Side-chain replacements in an antibody Fv against a ParE-like toxin domain

The target was a ParE-like toxin domain-containing protein from an unclassified Symploca: MAKTNIPQAIIKKSNALIAQLNSGTSPFLYRGKRLKFVSPSLVSIPIGSYRLLCEYRYKWSLKSTKLMHHGAYEDFLYRYSKK

The starting Fv, with each chain numbered sequentially, was: VH: QVQLVQSGAEVKKPGSSVKVSCKASGGTFRKYLVGWVRQAPGQGLEWVGSVIPIFDLTNYARKFQGRVTITADKSSNIAYMELTSLRFEDTAVYYCARGNTEIDENILYYWFQDLDVWGQGTTVTVSS VL: QSALTQPPSASGSPGQSVTISCTGTYNDIGRNDYVSWYQQHAGKVPKLMIFEVNKRPSGVPDRFSGSKSGNTASLTVSGLQAEDEADYYCSSTDLISLSQVFGGGTKLTVL

Folding the sequences together gives this model.
């Protein structure tokens, strides 16, 4: 099982990034990548060994975000794609 | 069925502190958002702050930053809210409440839980 | 100070429908799917009636419904009954500060 606690420094970086995304800044300026083969609405942004998974709605309006270690992220995307 | 039981009413002087406890029975706080909401006499609901125990992650309303500390014991079913430098306008009923969705311990969901289970409230009276 | 604006009162007769509005900003209502409504009877604790704009917790009657258009969320109570007389609060998450915000409350009177 991956570690359940996410470091506070990572959470702080993630919160700052989310504020930027919510103000309209492109996720691709933060090395985001679209996960088209999983879902056209998903963009992944690396934060160290963690991933901020961003779900966008119509017209690039940020709908939701999830922060997880890259191992849990890979498991999440696998389960998501099997839907 | 989870139930939340809060500590008893408190009468405090201005400038002092209060610490309100909230105990879950029939369930746990560990994987849930625990929120604190107050209601002054005749007034509406006001968010004070929250904690997610499994991530040791707190969030405080700007109005209370610097005066409030919200904690939870990850292994127990008890959460606490401490408010310092009490003022007359802090007189209110203080509610604890638990979010409506169990949190995946490997995924931090950004703060979208709504408060489903409410404690009975703790009346805090600030008077001289 | 309330971040979300609700009318201070609303009323209706038994069997009618009443809609309570909750107006905020783009960042707390407009693009936000995390809008909720709470019912509070006098002297009682709040009860969650609607979450995620239009979802009902188990045990909440389907005559309570929620919707959102632009920066305004709405709670509609159809088939109004005497027991619906209560205070109603909207709540949302401000997506910039990641803080919860409440409306000022609406006293619903059943005539």
């Amino acid at each position: 099982m991956a570690k359940t606690n996410i470091p506070q420094a990572i959470i702080k970086k993630s919160n700052a990034l989310i504020a930027q995304l919510n103000s309209g800044t492109s996720p691709f300026l933060y090395r985001g990548k679209r996960l088209k083969f999983v879902s056209p609405s998903l963009v992944s942004i690396p934060i160290g060994s963690y991933r901020l998974l961003c779900e966008y709605r119509y017209k690039w309006s940020l709908k939701s975000t999830k922060l997880m270690h890259h191992g849990a992220y890979e498991d999440f995307l696998y389960r998501y794609s099997k839907k | 069925q989870v139930q939340l039981v809060q500590s008893g009413a408190e009468v405090k002087k201005p400038g002092s502190s209060v610490k309100v406890s909230c105990k879950a029975s029939g369930g746990t706080f560990r994987k849930y958002l625990v929120g604190w909401v107050r209601q002054a006499p005749g007034q509406g609901l006001e968010w004070v702050g929250s904690v997610i125990p499994i991530f040791d992650l707190t969030n405080y309303a700007r109005k209370f930053q610097g005066r409030v500390t919200i904690t939870a014991d990850k292994s127990s079913n008890i959460a606490y809210m401490e408010l310092t430098s009490l003022r007359f306008e802090d007189t209110a009923v203080y509610y604890c409440a638990r979010g409506n969705t169990e949190i995946d311990e490997n995924i931090l969901y950004y703060w979208f839980q709504d408060l489903d289970v409410w404690g009975q409230g703790t009346t805090v009276t600030v008077s001289s | 100070q309330s971040a979300l604006t609700q009318p201070p009162s609303a009323s209706g007769s038994p069997g009618q429908s009443v809609t309570i509005s909750c107006t905020g900003t783009y960042n707390d209502i407009g693009r936000n799917d995390y809008v909720s409504w709470y019912q509070q009877h006098a002297g009682k604790v709040p009860k969650l009636m609607i979450f995620e704009v239009n979802k009902r917790p188990s045990g909440v009657p389907d005559r309570f419904s929620g919707s959102k258009s632009g920066n305004t969320a709405s709670l509609t109570v159809s088939g109004l009954q005497a027991e619906d007389e209560a205070d109603y609060y909207c709540s949302s998450t401000d997506l910039i500060s990641l803080s919860q915000v409440f409306g000022g409350g609406t006293k619903l009177t059943v005539l």

All structures and binding effects described here were computed, not measured, and may be mistaken.

The first trial combined heavy-chain E105->S, N106->V and Y110->W with light-chain I96->T, and the modelled interaction got weaker. In CDR-H3, Y110 had hydrogen-bonded to target S14 and N15, rested against I18 and T65, and paired its backbone with that of T65. E105 and N106 had only grazed the target, while I96 in CDR-L3 lay against target N22. The variant could not be placed reliably. Losing the tyrosine hydroxyl may have mattered, but no replacement could be singled out.

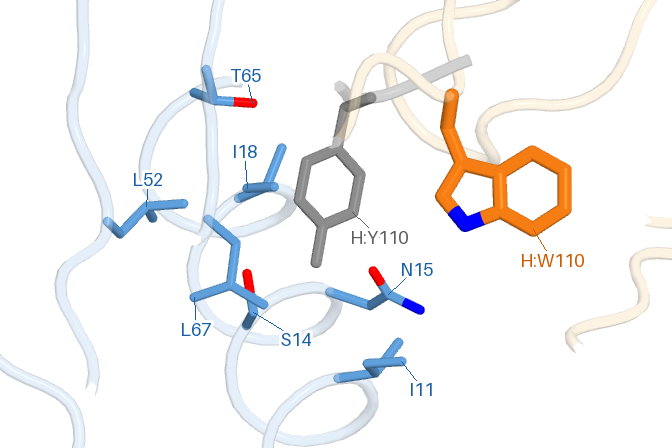
Heavy-chain Y110->W, laid onto the earlier pose near target S14, N15, I18 and T65, with the old side chain gray, the new one orange and target residues blue. In every panel, a dashed line is a polar contact in that particular model; a bond that most other predictions lack is treated as absent in the text.

Light-chain L95->S, in CDR-L3, was predicted to destabilize the complex. The leucine had hydrogen-bonded to target N22 through its backbone, and the serine variant had no dependable pose. Serine offers the same backbone groups, so that contact did not explain the loss. A nonpolar side chain may have helped to shape the loop.

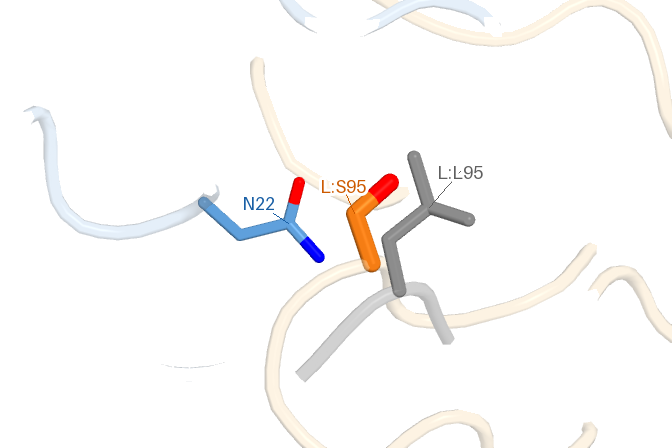
Light-chain L95->S beside target N22.

With heavy-chain I107->L, predicted affinity fell sharply. This CDR-H3 isoleucine had lain against K66 and M68 on a target strand, and with leucine the binding geometry became uncertain. The two residues are isomers, which pointed to shape as the cause. Isoleucine branches next to the backbone and favors the extended conformation that suits a loop running alongside a strand.

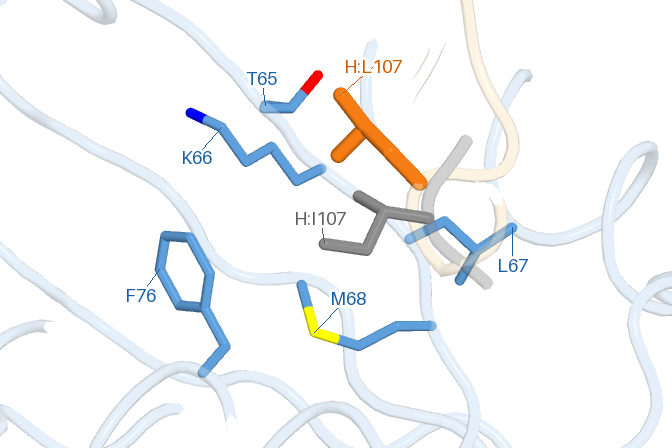
Heavy-chain I107->L, laid onto the earlier pose near target K66, L67 and M68.

Light-chain D33->S made the modelled interface deteriorate. The CDR-L1 aspartate had formed a salt bridge with target R57, and no trustworthy pose emerged without it. A short, neutral serine cannot balance an arginine's charge, so the ion pair probably helped to hold the light chain in place.

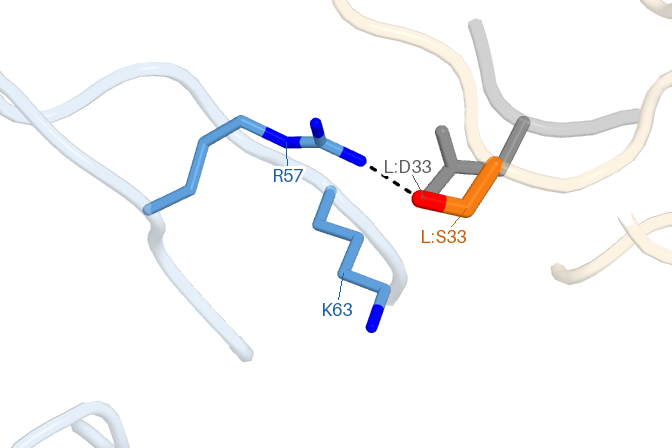
Light-chain D33->S with target R57 and K63.

After heavy-chain F55->N, the modelled interaction was weaker. From CDR-H2, the phenyl ring had covered I6 in a target loop, while the backbone hydrogen-bonded to target Q8. The variant's placement was unclear, but a small polar amide would be expected to bury an isoleucine poorly.

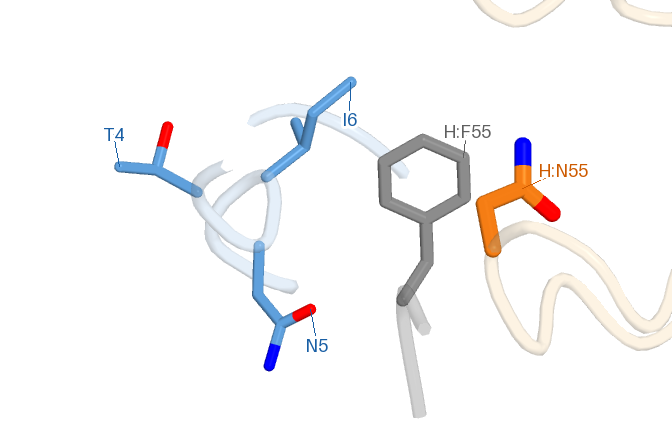
Heavy-chain F55->N with target T4, N5 and I6.

Heavy-chain I107->Y, L108->M and Y109->F, together with light-chain L98->I, were predicted to destabilize the complex. The three CDR-H3 residues had followed the target strand from K66 to M68, with L108 touching target I11 and L67 and pairing backbones with L67. L98, in CDR-L3, had only brushed target N15. No reliable pose resulted. The outcome fitted a preference for isoleucine at heavy-chain 107, without isolating it.

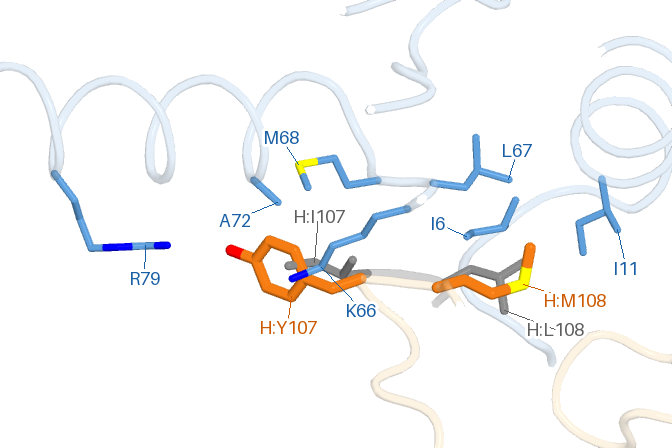
Heavy-chain L108->M and I107->Y with target I11, K66, L67 and M68.

A trial of heavy-chain E105->Y, I107->Y and Y109->D with light-chain L98->Y brought a large fall in predicted affinity. I107 and Y109 had flanked target K66, whereas E105 and L98 had been marginal contacts. An aspartate near that lysine might seem attractive, but the variant could not be positioned with confidence, so there was no evidence of a salt bridge. Three new aromatic rings may have been hard to accommodate.

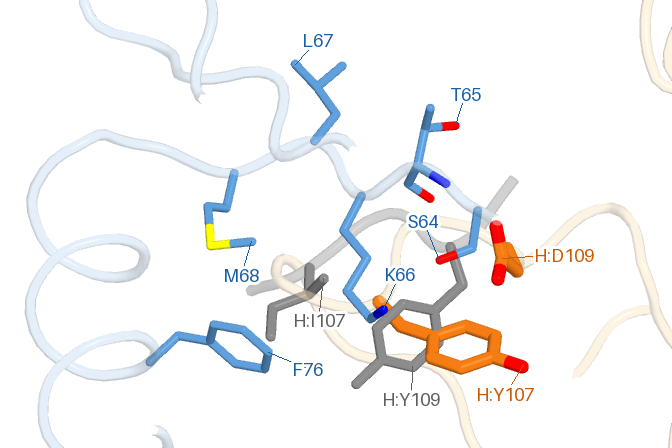
Heavy-chain I107->Y and Y109->D, laid onto the earlier pose near target T65, K66 and M68.

Heavy-chain L57->Y made the modelled interaction much stronger, and the variant became the current lead. Both the old and the new CDR-H2 side chain rested on I11 of a target helix, so a change of partners did not account for the gain. Plausibly, the broad ring covered the isoleucine better while presenting a hydroxyl to the polar residues around it.

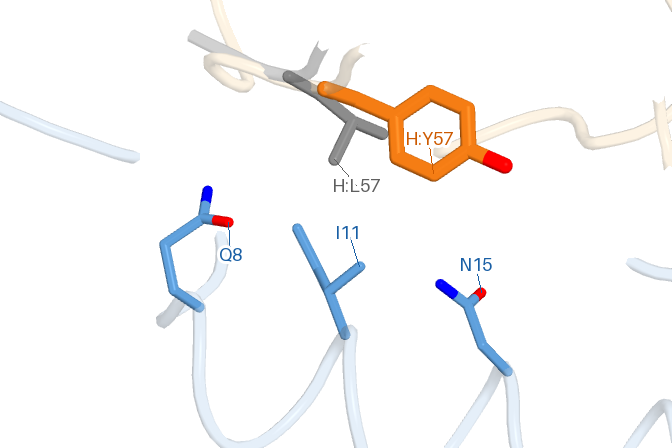
Heavy-chain L57->Y with target Q8, I11 and N15.

When heavy-chain L108->Y was paired with light-chain L95->V, the modelled interface deteriorated. Y108 kept the leucine's contacts with target I11 and L67 and added both packing and a hydrogen bond at N15. V95 kept the backbone bond to target N22 and also leaned against it. Elsewhere, heavy-chain F55 reached target I11 and heavy-chain Y57 bonded to N15, but F55 lost its backbone bond to Q8, and heavy-chain Y110 its bonds to S14 and N15. The new contacts seem to have come at the expense of old ones.

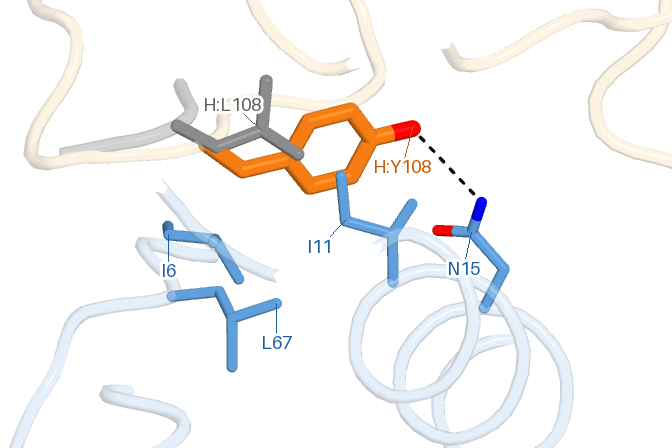
Heavy-chain L108->Y with target I6, I11, N15 and L67.

Heavy-chain Y110->S was predicted to destabilize the complex severely. Serine made just a hydrogen bond to target T65, giving up the tyrosine's packing on I18 and T65, its bonds to S14 and N15, and the backbone pairing. Light-chain R31 also lost a bond to the backbone of target L62. The ring had spanned helix and strand, a gap that serine was presumably too short to fill.

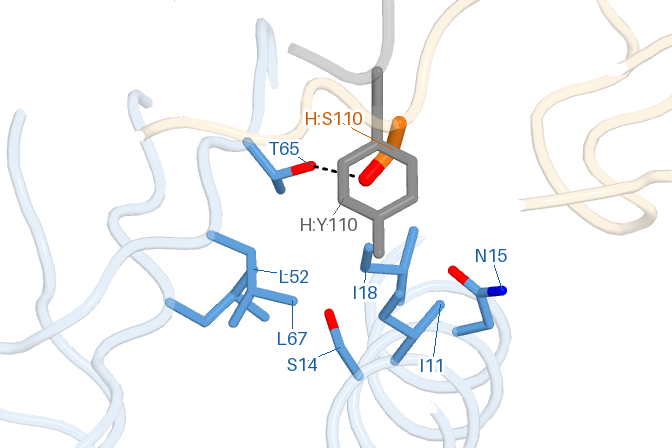
Heavy-chain Y110->S with target S14, N15, I18 and T65.

Heavy-chain N106->D, L108->F, Y110->N and W111->F together lowered predicted affinity steeply, leaving no credible pose. Besides altering the lightly engaged N106 and the strand contact at L108, the set removed the Y110 ring and the tryptophan that lay on target K63 and S64 and bonded to the K63 backbone. Shrinking Y110 was a likely contributor, given the result with serine.

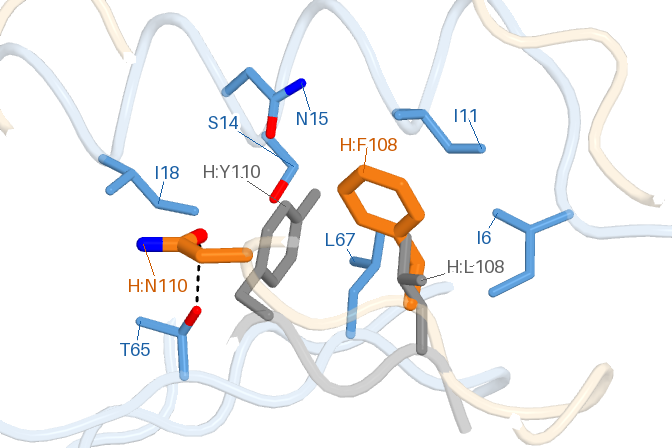
Heavy-chain Y110->N and L108->F with target I11, N15, I18, T65 and L67.

With heavy-chain E105->Q, N106->V and W111->L and light-chain I96->D, the modelled interaction became far weaker and its geometry doubtful. E105 and N106 had made little or no contact, so suspicion fell on the loss of W111 at target K63 and S64, or on a charge replacing the nonpolar I96 against target N22. The trial could not separate these possibilities.

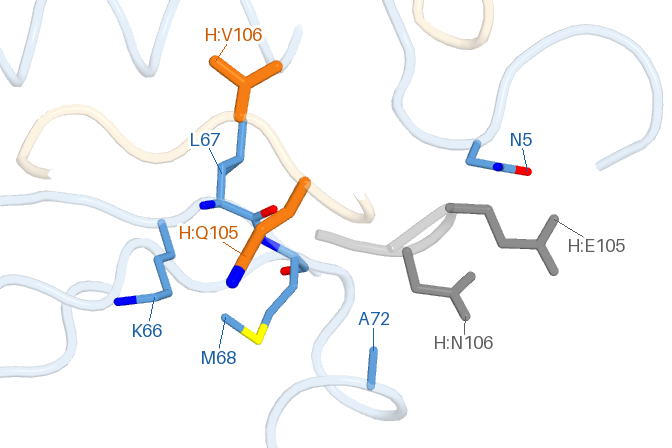
Heavy-chain N106->V and E105->Q, laid onto the earlier pose near target N5, M68 and A72.

The next trial joined heavy-chain T28->S, L108->Y and Y109->T with light-chain L95->V. The modelled interface improved, and all four were carried into the current lead. Y108 and V95 made the same contacts as when tried as a pair, with similar trades around target Q8 and N15, and heavy-chain N106 gained a hydrogen bond to target N5. The reversal therefore depended on S28, T109 or both. Position 28, in CDR-H1, had no persistent target contact before or after. T109 was the likelier cause, since it still touched target K66 and its branched side chain favors strand geometry.

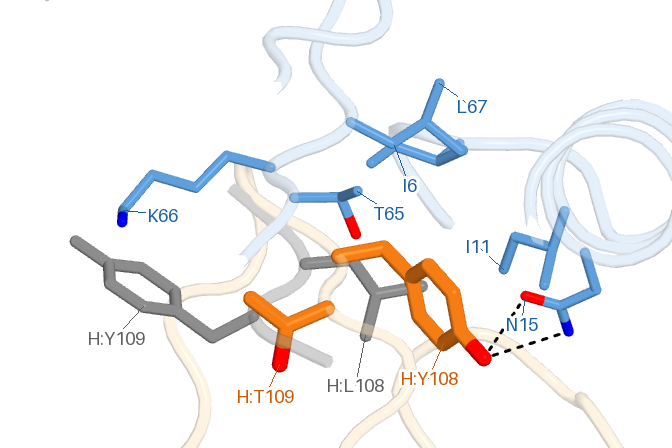
Heavy-chain L108->Y and Y109->T with target I11, N15, K66 and L67.

Heavy-chain R30->S, F55->Y, Y57->I and Y108->V were predicted to destabilize the complex greatly. R30, in CDR-H1, had scarcely met the target, but the other three converged on target I11, and both tyrosines hydrogen-bonded to N15. No pose could be trusted. Isoleucine and valine cannot form those side-chain bonds and offer less surface, so the aromatic cluster probably came apart.

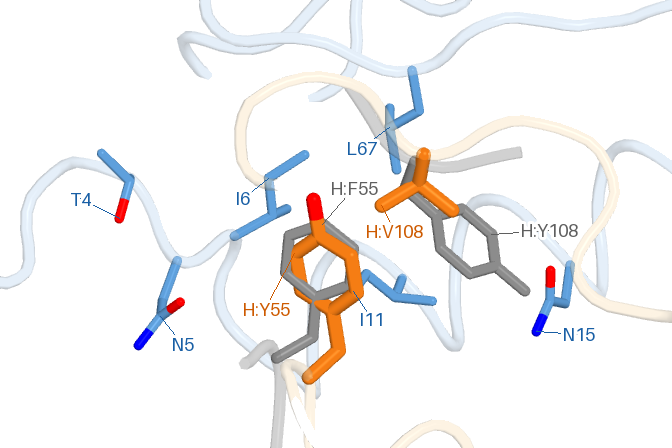
Heavy-chain Y108->V and F55->Y with target I6, I11, N15 and L67.

On combining heavy-chain N106->K and W111->N, predicted affinity rose, and this variant became the current lead. Position 106 exchanged its hydrogen bond to target N5 for packing against A72, a contact suited to lysine's long methylene chain. W111 by then only skimmed target K63 and S64, and the asparagine made no lasting contact. Either the added reach or the removal of an underused aromatic group could have helped.

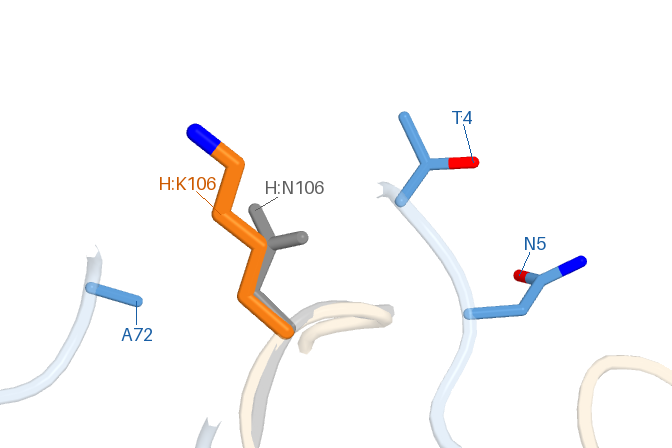
Heavy-chain N106->K with target T4, N5 and A72.

Heavy-chain E102->P left the modelled interaction essentially unchanged and was not kept. Neither residue engaged the target consistently, and this part of CDR-H3 apparently tolerated both the loss of charge and a stiffer backbone.

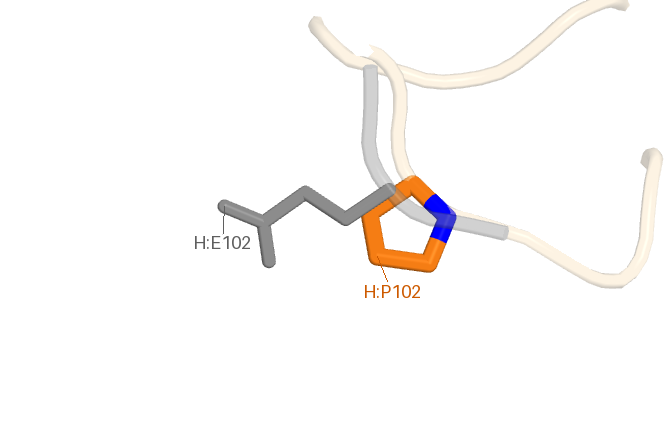
Heavy-chain E102->P, with no target residue close enough to be drawn.

Following heavy-chain Y108->W, the modelled interface deteriorated. Tryptophan preserved the contacts with target I11 and L67, the backbone pairing and a hydrogen bond to N15, but no longer packed against N15. Heavy-chain T109 traded its contact with target K66 for a bond to the T65 backbone. The larger ring seemingly fitted less snugly and disturbed its neighbor.

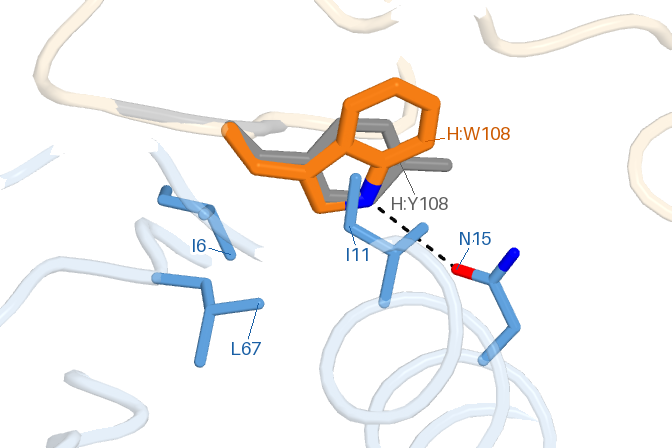
Heavy-chain Y108->W with target I6, I11, N15 and L67.

Heavy-chain Y57->F, Y108->W and Y110->L with light-chain V95->N caused a large drop in predicted affinity, and the binding mode was unresolved. The set removed the Y57 hydroxyl that served target N15, repeated the unfavorable tryptophan, took the ring off target I18 and T65, and put a polar group in place of the valine against target N22. Their separate costs remained unknown.

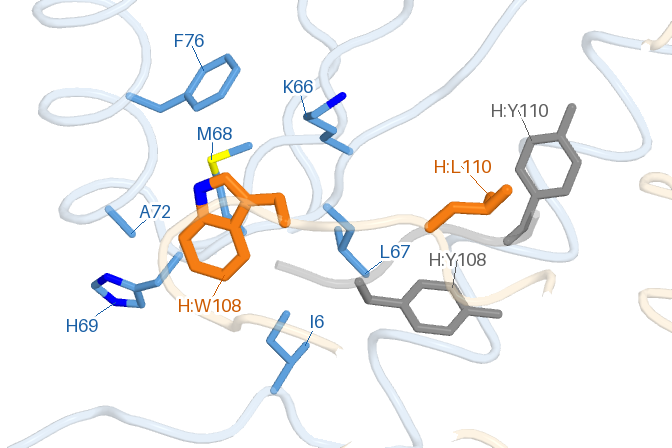
Heavy-chain Y108->W and Y110->L, laid onto the earlier pose near target K66, L67 and M68.

The best design overall carried heavy-chain T28->S, L57->Y, N106->K, L108->Y, Y109->T and W111->N, and light-chain L95->V. Its interface was confidently modelled, and its predicted affinity was far above that of the starting Fv.

Its sequence was: VH: QVQLVQSGAEVKKPGSSVKVSCKASGGSFRKYLVGWVRQAPGQGLEWVGSVIPIFDYTNYARKFQGRVTITADKSSNIAYMELTSLRFEDTAVYYCARGNTEIDEKIYTYNFQDLDVWGQGTTVTVSS VL: QSALTQPPSASGSPGQSVTISCTGTYNDIGRNDYVSWYQQHAGKVPKLMIFEVNKRPSGVPDRFSGSKSGNTASLTVSGLQAEDEADYYCSSTDVISLSQVFGGGTKLTVL

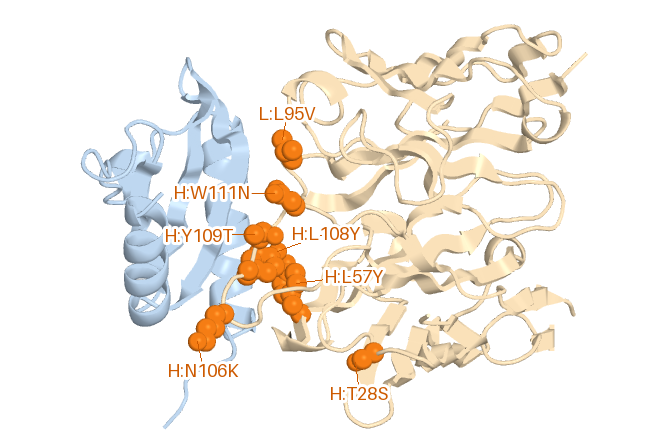
The whole final complex, with the target pale blue, the binder pale orange and side chains that differ from the start as orange spheres.

The predictions favored a binder that engaged the target's helix and neighboring strand together. On the heavy chain, this meant F55 over target I6 and I11, tyrosines at 57 and 108 to cover I11 and bond to N15, and Y110 across I18 and T65. Along the strand, they favored I107 against target K66 and M68 and backbone pairing between position 108 and L67. Y108 paid off only alongside T109 and S28, and K106 was tested only with N111. On the light chain, they favored an acidic residue at 33 opposite target R57 and nonpolar side chains at 95 and 96 against N22, though 96 was never varied alone.

The replacements to avoid, on these predictions, were small polar residues at heavy-chain 55 and 110 or light-chain 95, loss of the charge at light-chain 33, tryptophan at heavy-chain 108, and even the seemingly mild exchange of isoleucine for leucine at heavy-chain 107.